Mutating a minibinder against a Rachicladosporium SRPBCC protein

The target is an SRPBCC family protein from Rachicladosporium, possibly a single domain of it.

Target sequence: MSIFKYPLIVNETIIDSSPAEVRTFLLDFNNIKLWTLTSKLIKDLLIERGETHEQVAGIDAKEGDIIKVLSTQVGWADATIYINTPTHFGYQGGAYGFKAQHWWEFLPLGPENDSKTRFRHCEQMSGWSAPLFWPRSPLHSWLKGLFDGFDKELKAVVEQQSSSS

Starting binder, 63 residues: RTLTPEEEAMMRQHVAGAVATVKREDPGASEEQLAKLRRDAATLMRLVLLGEPEALMRFIASN

This is the structural model for those sequences.
């Protein structure tokens, strides 16, 4: 039985590039600084194999690897990869008072339309602070704005790259 | 600014919910831990109600 959790954010953006292309671009974390110019959500990312501290490429990440995420608000924070498939990439962690799962989905528009992507950017929280993110709370609205900003930058850069080829 | 009576009720409800959650997940929590929890839960809700999400995130990161 799943534990009841507040769904915090599901933000969807249609990107004019295939799911595989969007995923490959986003997971190239060495280049993320070059296109996240205004985003306050994610300024940098790197992944280490948890037991060896060996740096790992985002596309090669496995469940249990440690992802280190730099944000403007809190600096570097560690989380744990829990999913990396052709359609999903996600990490999870705890902070004071809550736990969060954060993931991206790289979905085709339909079974026969995989030239474009339904990009979903999701976060779900639990713990005693999770109710602070009730729908339309100032905190929920602020975080949704951060997701939307990141997703719009991703769309712009991926589509610019595609039109140049 | 001063919270409205409705906002104060929201704060009390959040604090009570936080205490209930921690008691359920950690039945051995001490009185000192619960006193800190009540203060922190109230602080977090106040920051939400005053529209200070960046200050809230800094509070969480420092704890």
């Amino acid at each position: 039985m799943s534990i009841f959790k507040y769904p915090l954010i599901v933000n969807e953006t249609i990107i004019d590039s295939s799911p595989a292309e969007v995923r490959t671009f986003l997971l190239d974390f060495n280049n993320i600084k070059l296109w996240t110019l205004t985003s306050k959500l994610i300024k940098d990312l790197l992944i280490e194999r948890g037991e060896t501290h060996e740096q790992v490429a985002g596309i090669d990440a496995k469940e249990g690897d440690i992802i280190k995420v730099l944000s403007t608000q809190v600096g570097w924070a560690d989380a744990t990869i829990y999913i990396n498939t052709p359609t999903h990439f996600g990490y999870q962690g705890g902070a004071y008072g809550f736990k969060a799962q954060h993931w991206w989905e790289f979905l085709p528009l339909g079974p026969e339309n995989d030239s474009k992507t339904r990009f979903r950017h999701c976060e779900q929280m639990s713990g005693w602070s999770a109710p602070l993110f009730w729908p339309r709370s100032p905190l929920h609205s602020w975080l949704k704005g951060l997701f939307d900003g990141f997703d719009k930058e991703l769309k712009a850069v991926v589509e610019q790259q595609s039109s140049s080829s | 600014r001063t919270l409205t009576p409705e906002e104060e009720a929201m704060m009390r409800q959040h604090v009570a919910g936080a205490v209930a959650t921690v008691k359920r997940e950690d039945p051995g929590a001490s009185e000192e831990q619960l006193a800190k929890l009540r203060r922190d839960a109230a602080t977090l809700m106040r920051l939400v109600l005053l529209g200070e999400p960046e200050a809230l995130m800094r509070f969480i990161a420092s704890n």

All structures and binding outcomes here are predictions from modeled complexes, not measurements.

The first mutant is A18→W/N63→I. Binder A18 rests against target W128, and N63, at the binder's tip, against target Y96. The pair is predicted to compromise binding severely. No reliable binding pose emerges, perhaps because tryptophan needs far more room than alanine.

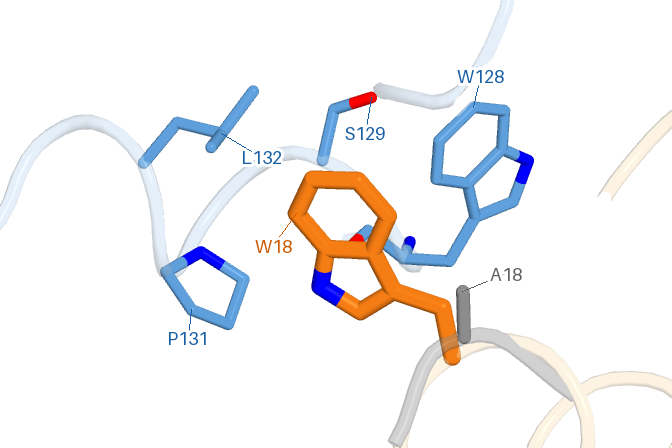
A18→W overlaid on the earlier pose near W128 and L132, with the old side chain gray, the new one orange and target residues blue. Only one of the repeated predictions is pictured each time, with dashes for its possible hydrogen bonds; the text counts only contacts that most of the models share.

In K36→L/M45→I/N63→S, the original lysine hydrogen-bonds to target Y96, the asparagine touches that same tyrosine, and the methionine meets target L132 and W134. The binder ends up with much worse predicted binding and an uncertain placement. Leucine cannot supply the lysine's hydrogen bond, which may contribute.

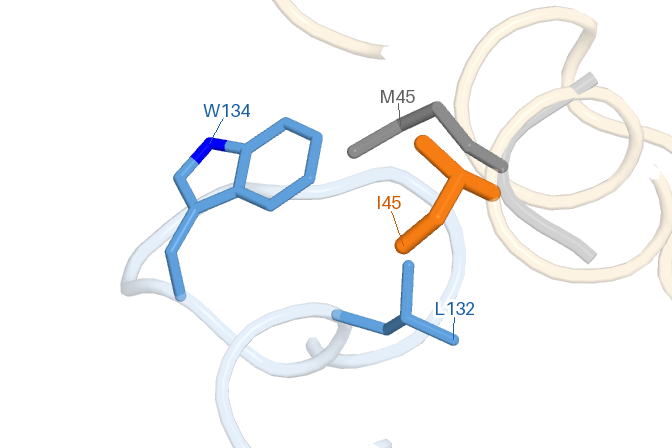
M45→I overlaid on the earlier pose beside target L132 and W134.

L44→Y/A61→S replaces a leucine lying against target W128 and L132 and an alanine touching target V74. This proves a far inferior binder in the model, with no dependable pose. Both mutations bring hydroxyls to greasy contacts, where shedding water may be costly.

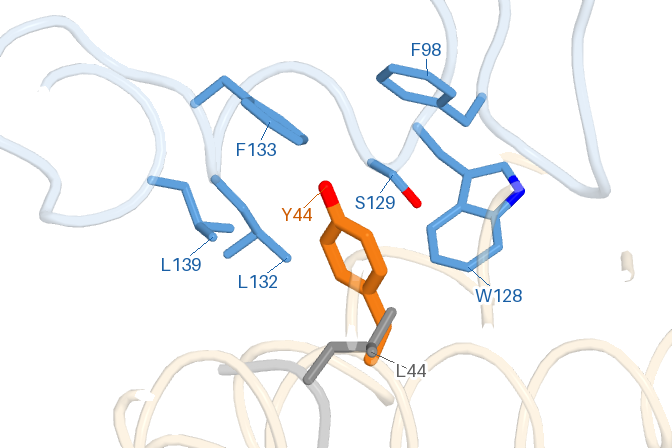
L44→Y with target W128, L132 and F133.

Next is P5→D/L49→Y/E54→D. Only E54 has a consistent target contact, with W142. The mutant is predicted to fall far below the current lead, still the starting design. It cannot be placed with confidence, and the old contacts offer little explanation.

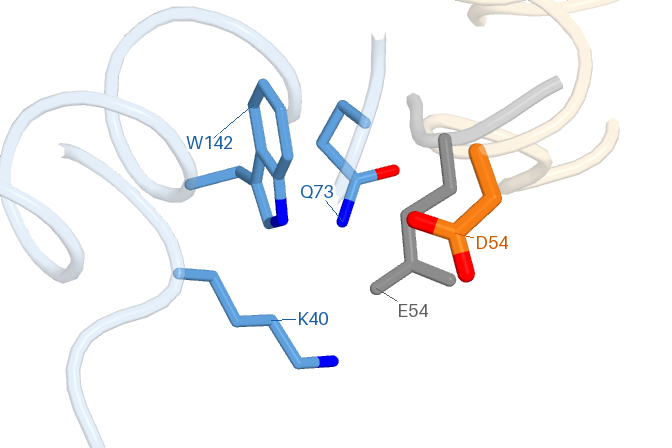
E54→D near target K40, Q73 and W142.

M45→F/P53→F/A61→P alters residues touching target L132 and W134, W142, and V74, respectively. If these go in, binding is expected to weaken sharply. The pose is unresolved. Proline at 61 is a suspect, since it lacks the backbone NH that the third helix would use.

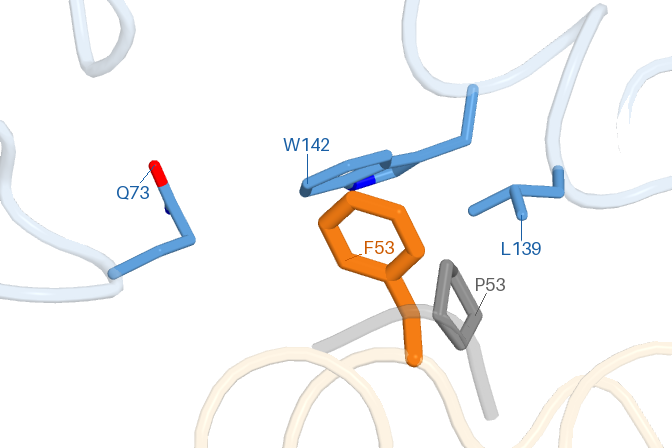
P53→F overlaid on the earlier pose near target L139 and W142.

In L37→Y/V48→H/F59→Y, L37 starts against target W128, F59 against target Y96, and V48 among target L132, W134, P138 and L139. Predicted binding afterward is greatly reduced, with no trustworthy pose. Histidine may fit the valine's snug, nonpolar surroundings poorly.

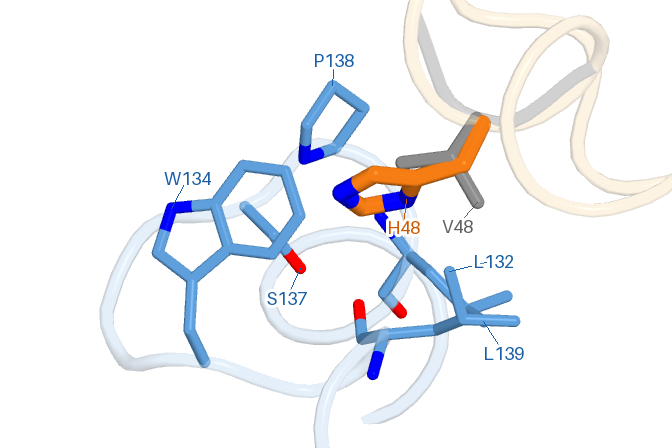
V48→H overlaid on the earlier pose among target L132, W134, P138 and L139.

V22→R/L37→F/L44→V changes three residues that touch target W128, with L44 also reaching target L132. The combination appears to damage modeled binding badly, and the complex is again uncertain. Adding charge and reshaping two leucines plausibly disrupts the hydrophobic cradle around the tryptophan.

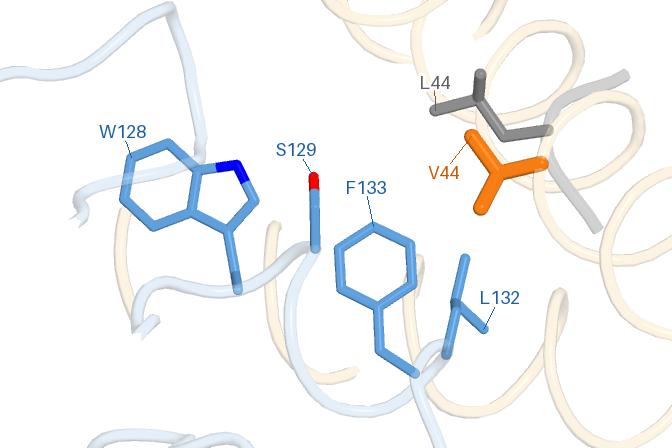
L44→V with target W128, L132 and F133.

Before L49→K/L56→F/I60→M, L49 has no lasting target contact, L56 touches target L139, and I60 meets target Y96 and F98. The mutant comes out binding much worse in the prediction. K49 stays clear of the target, M60 keeps the same partners, and F56 adds target L132 and F133. But the binder shifts, separating its L44 from target L132 and its M45 from target W134. The larger ring may gain its contacts at its neighbors' expense.

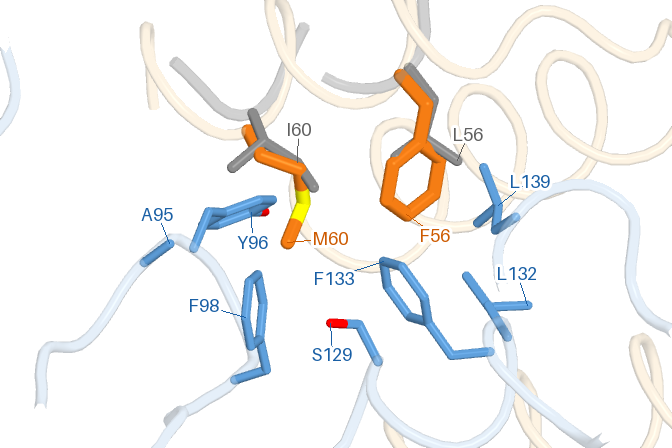
I60→M and L56→F with target Y96, F98, L132, F133 and L139.

H14→I/K36→E/L56→S replaces residues that touch target L132, hydrogen-bond to target Y96 and touch target L139, respectively. The model makes this a much poorer binder and settles on no pose. Reversing the charge at 36 or putting a polar serine beside L139 could be responsible.

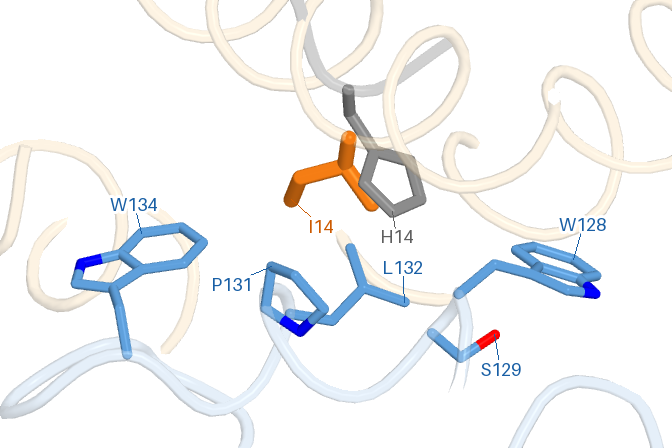
H14→I overlaid on the earlier pose near target W128, P131 and L132.

H14→F/A61→Y changes the histidine beside target L132 and the alanine beside target V74. This mutant is predicted to outperform the current lead, and both mutations carry forward. F14 spreads across target W128, S129, P131 and L132, while Y61 reaches target V74 and A95. Binder I60 trades its packing against target Y96 for a backbone-to-backbone hydrogen bond with it, and binder A41 leaves target W128. The rings probably cover more nonpolar surface, though their contributions cannot be separated.

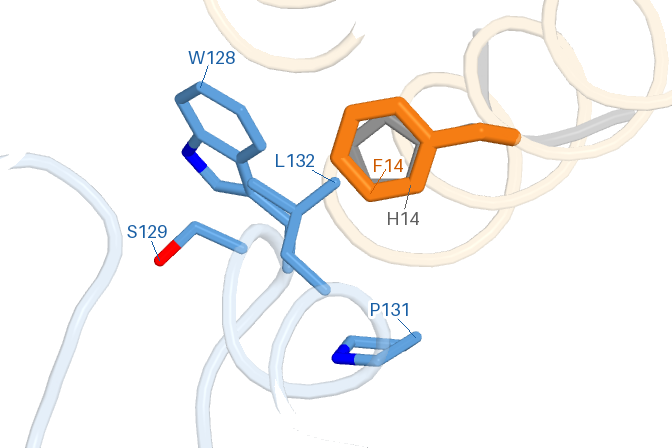
H14→F with target W128, S129, P131 and L132.

On this new lead comes V48→A/E54→Y/M57→W. V48 now touches target L132 and W134, and the other two touch target W142. With these introduced, predicted binding drops steeply and no convincing pose remains. Alanine may leave a gap while two large rings crowd W142.

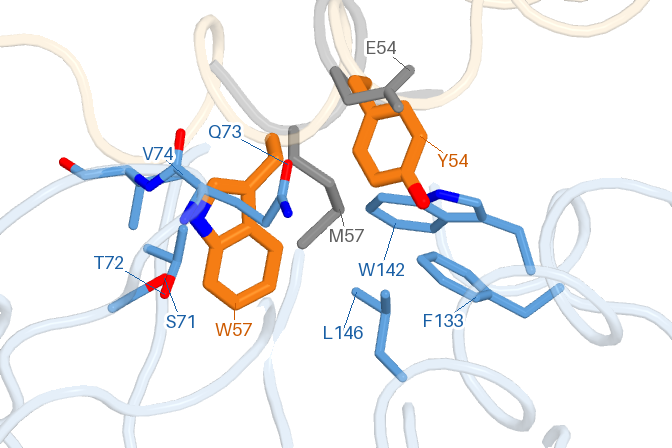
E54→Y and M57→W overlaid on the earlier pose near target Q73, F133 and W142.

E54→Y/M57→I/Y61→S revisits the two residues on target W142 and replaces the tyrosine on target V74 and A95. Computed binding is much reduced, with no clear placement. Serine gives up the ring's coverage, and branched isoleucine may not fit where flexible methionine does. E54→Y, shared with the previous mutant, is also a candidate.

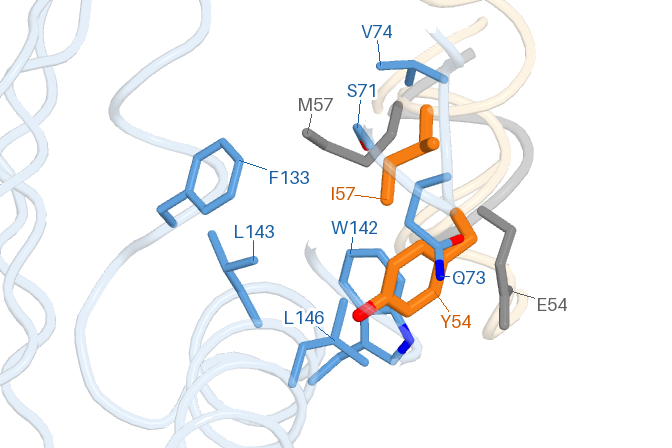
E54→Y and M57→I overlaid on the earlier pose near target Q73, F133 and W142.

In L49→Y/P53→F/I60→H, L49 has no regular target partner, P53 touches target W142, and I60 touches target F98 and makes the backbone bond to target Y96. The trio appears to boost predicted binding and becomes the current lead.

Y49 finds no steady partner, but F53 covers target P138, L139 and W142. H60 keeps both interactions and also packs against and hydrogen-bonds to target S129. Binder E54 gains a salt bridge to target K40 and contact with target Q73, binder M57 reaches target F133, and binder M10 loses target W134. Wider hydrophobic coverage and the new polar pairings likely help. L49→Y and P53→F each appeared earlier in much weaker mutants, so context evidently matters.

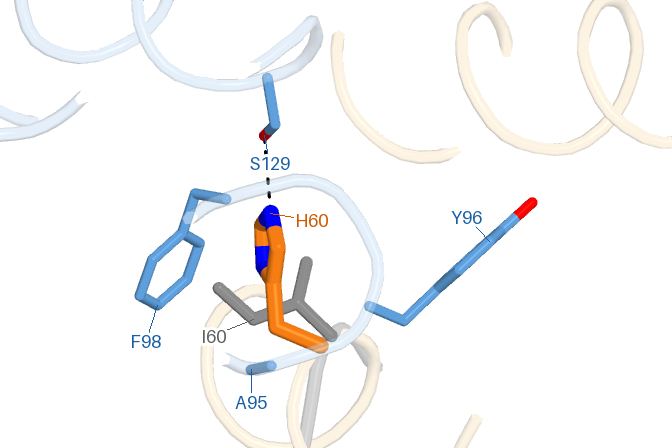
I60→H with target Y96, F98 and S129.

E54→D/L56→A/H60→M changes the glutamate on target K40, Q73 and W142, the leucine on target L139, and the histidine on target Y96, F98 and S129. The binder ends up binding about as well as before in the model, and the lead stands. D54 loses the salt bridge and only grazes Q73 and W142, while A56 has no consistent contact. M60 keeps the backbone bond and F98 but exchanges S129 for target F133. The lost interactions may be dispensable, or offset by the new packing.

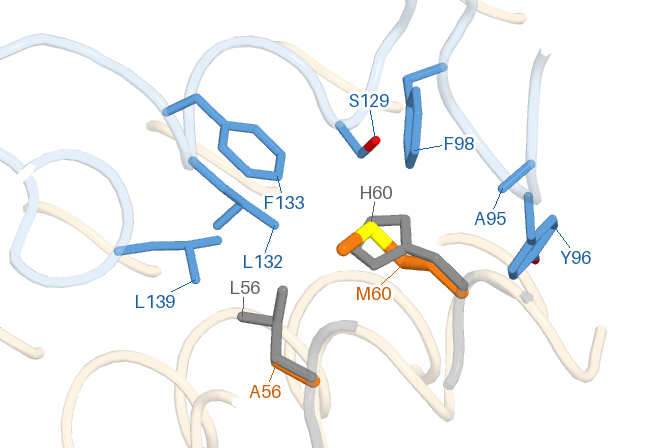
H60→M and L56→A with target Y96, F98, S129, F133 and L139.

M45→F/E54→D/L56→A repeats two of those mutations, keeps H60, and replaces a methionine that now only brushes target L132. It proves a superior binder in the prediction, and all three mutations carry forward. F45 also just brushes L132, D54 retains only target Q73, and A56 stays out of steady contact.

The gains lie elsewhere: binder A41, Y49 and H60 pick up target W128, P138 and F133, respectively. The helices may be seating better, although the mutated residues' own contacts don't explain the result. This mutant differs from the previous one at both 45 and 60, so neither position gets sole credit.

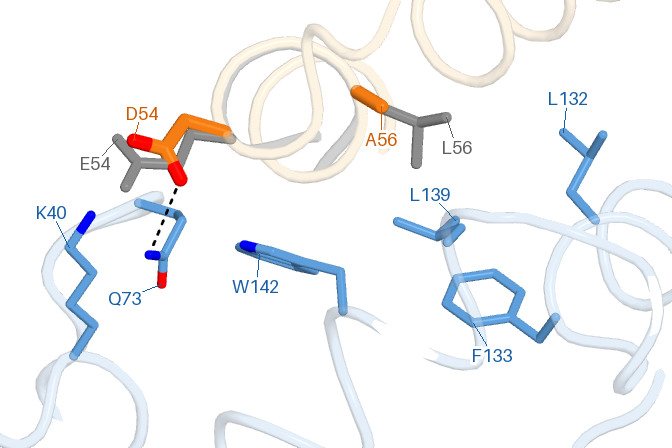
E54→D and L56→A with target K40, Q73, L139 and W142.

F45→V/F53→Y changes the ring skimming target L132 and the ring on target P138, L139 and W142. The mutant is predicted to underperform the current lead. Both positions keep their partners, but binder Y49 loses target P138. Valine may support the neighboring helix packing less well, or the added hydroxyl may suit the nonpolar patch poorly.

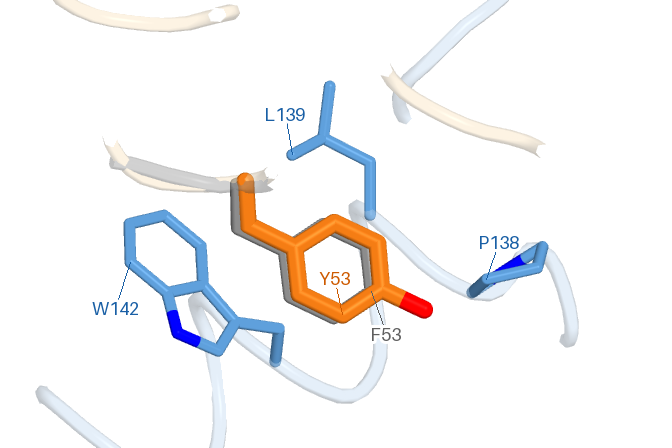
F53→Y with target P138, L139 and W142.

The best design overall carries H14→F/M45→F/L49→Y/P53→F/E54→D/L56→A/I60→H/A61→Y. It is predicted to bind far better than the start, with a confidently modeled interface.

Final binder: RTLTPEEEAMMRQFVAGAVATVKREDPGASEEQLAKLRRDAATLFRLVYLGEFDAAMRFHYSN

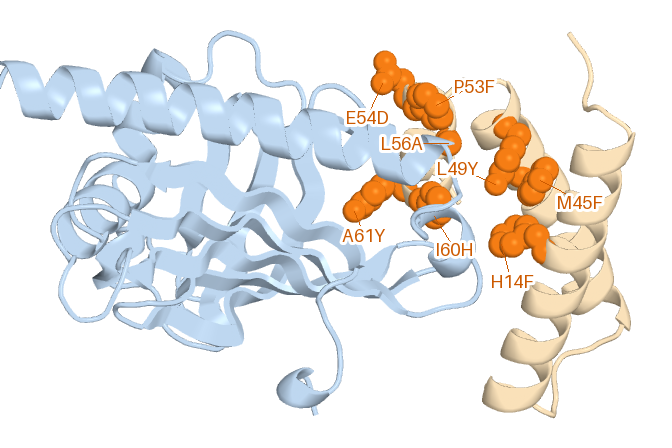
The whole final complex, with the target pale blue, the binder pale orange and side chains that differ from the start as orange spheres.

The predictions favor a largely hydrophobic interface. Around target W128, that means compact binder side chains at A18, T21, V22, L37, A41 and L44, with F14 extending to target P131 and L132. Binder V48, Y49, F53 and M57 cover the patch formed by target F133, P138, L139 and W142, and aromatic Y61 lies across target V74, A77, A95 and F98.

Polar groups are favored where they have partners. Binder D40 hydrogen-bonds to target Y96, which binder F59 and N63 also touch. H60 bonds to Y96 through its backbone and to target S129 as well. The best design does without a salt bridge from position 54 and has only alanine at 56.

The predictions argue against crowding target W128, replacing binder L44, V48 or M57, and putting serine or proline at 61. Each warning comes from mutants with several changes, so it applies most firmly to those combinations.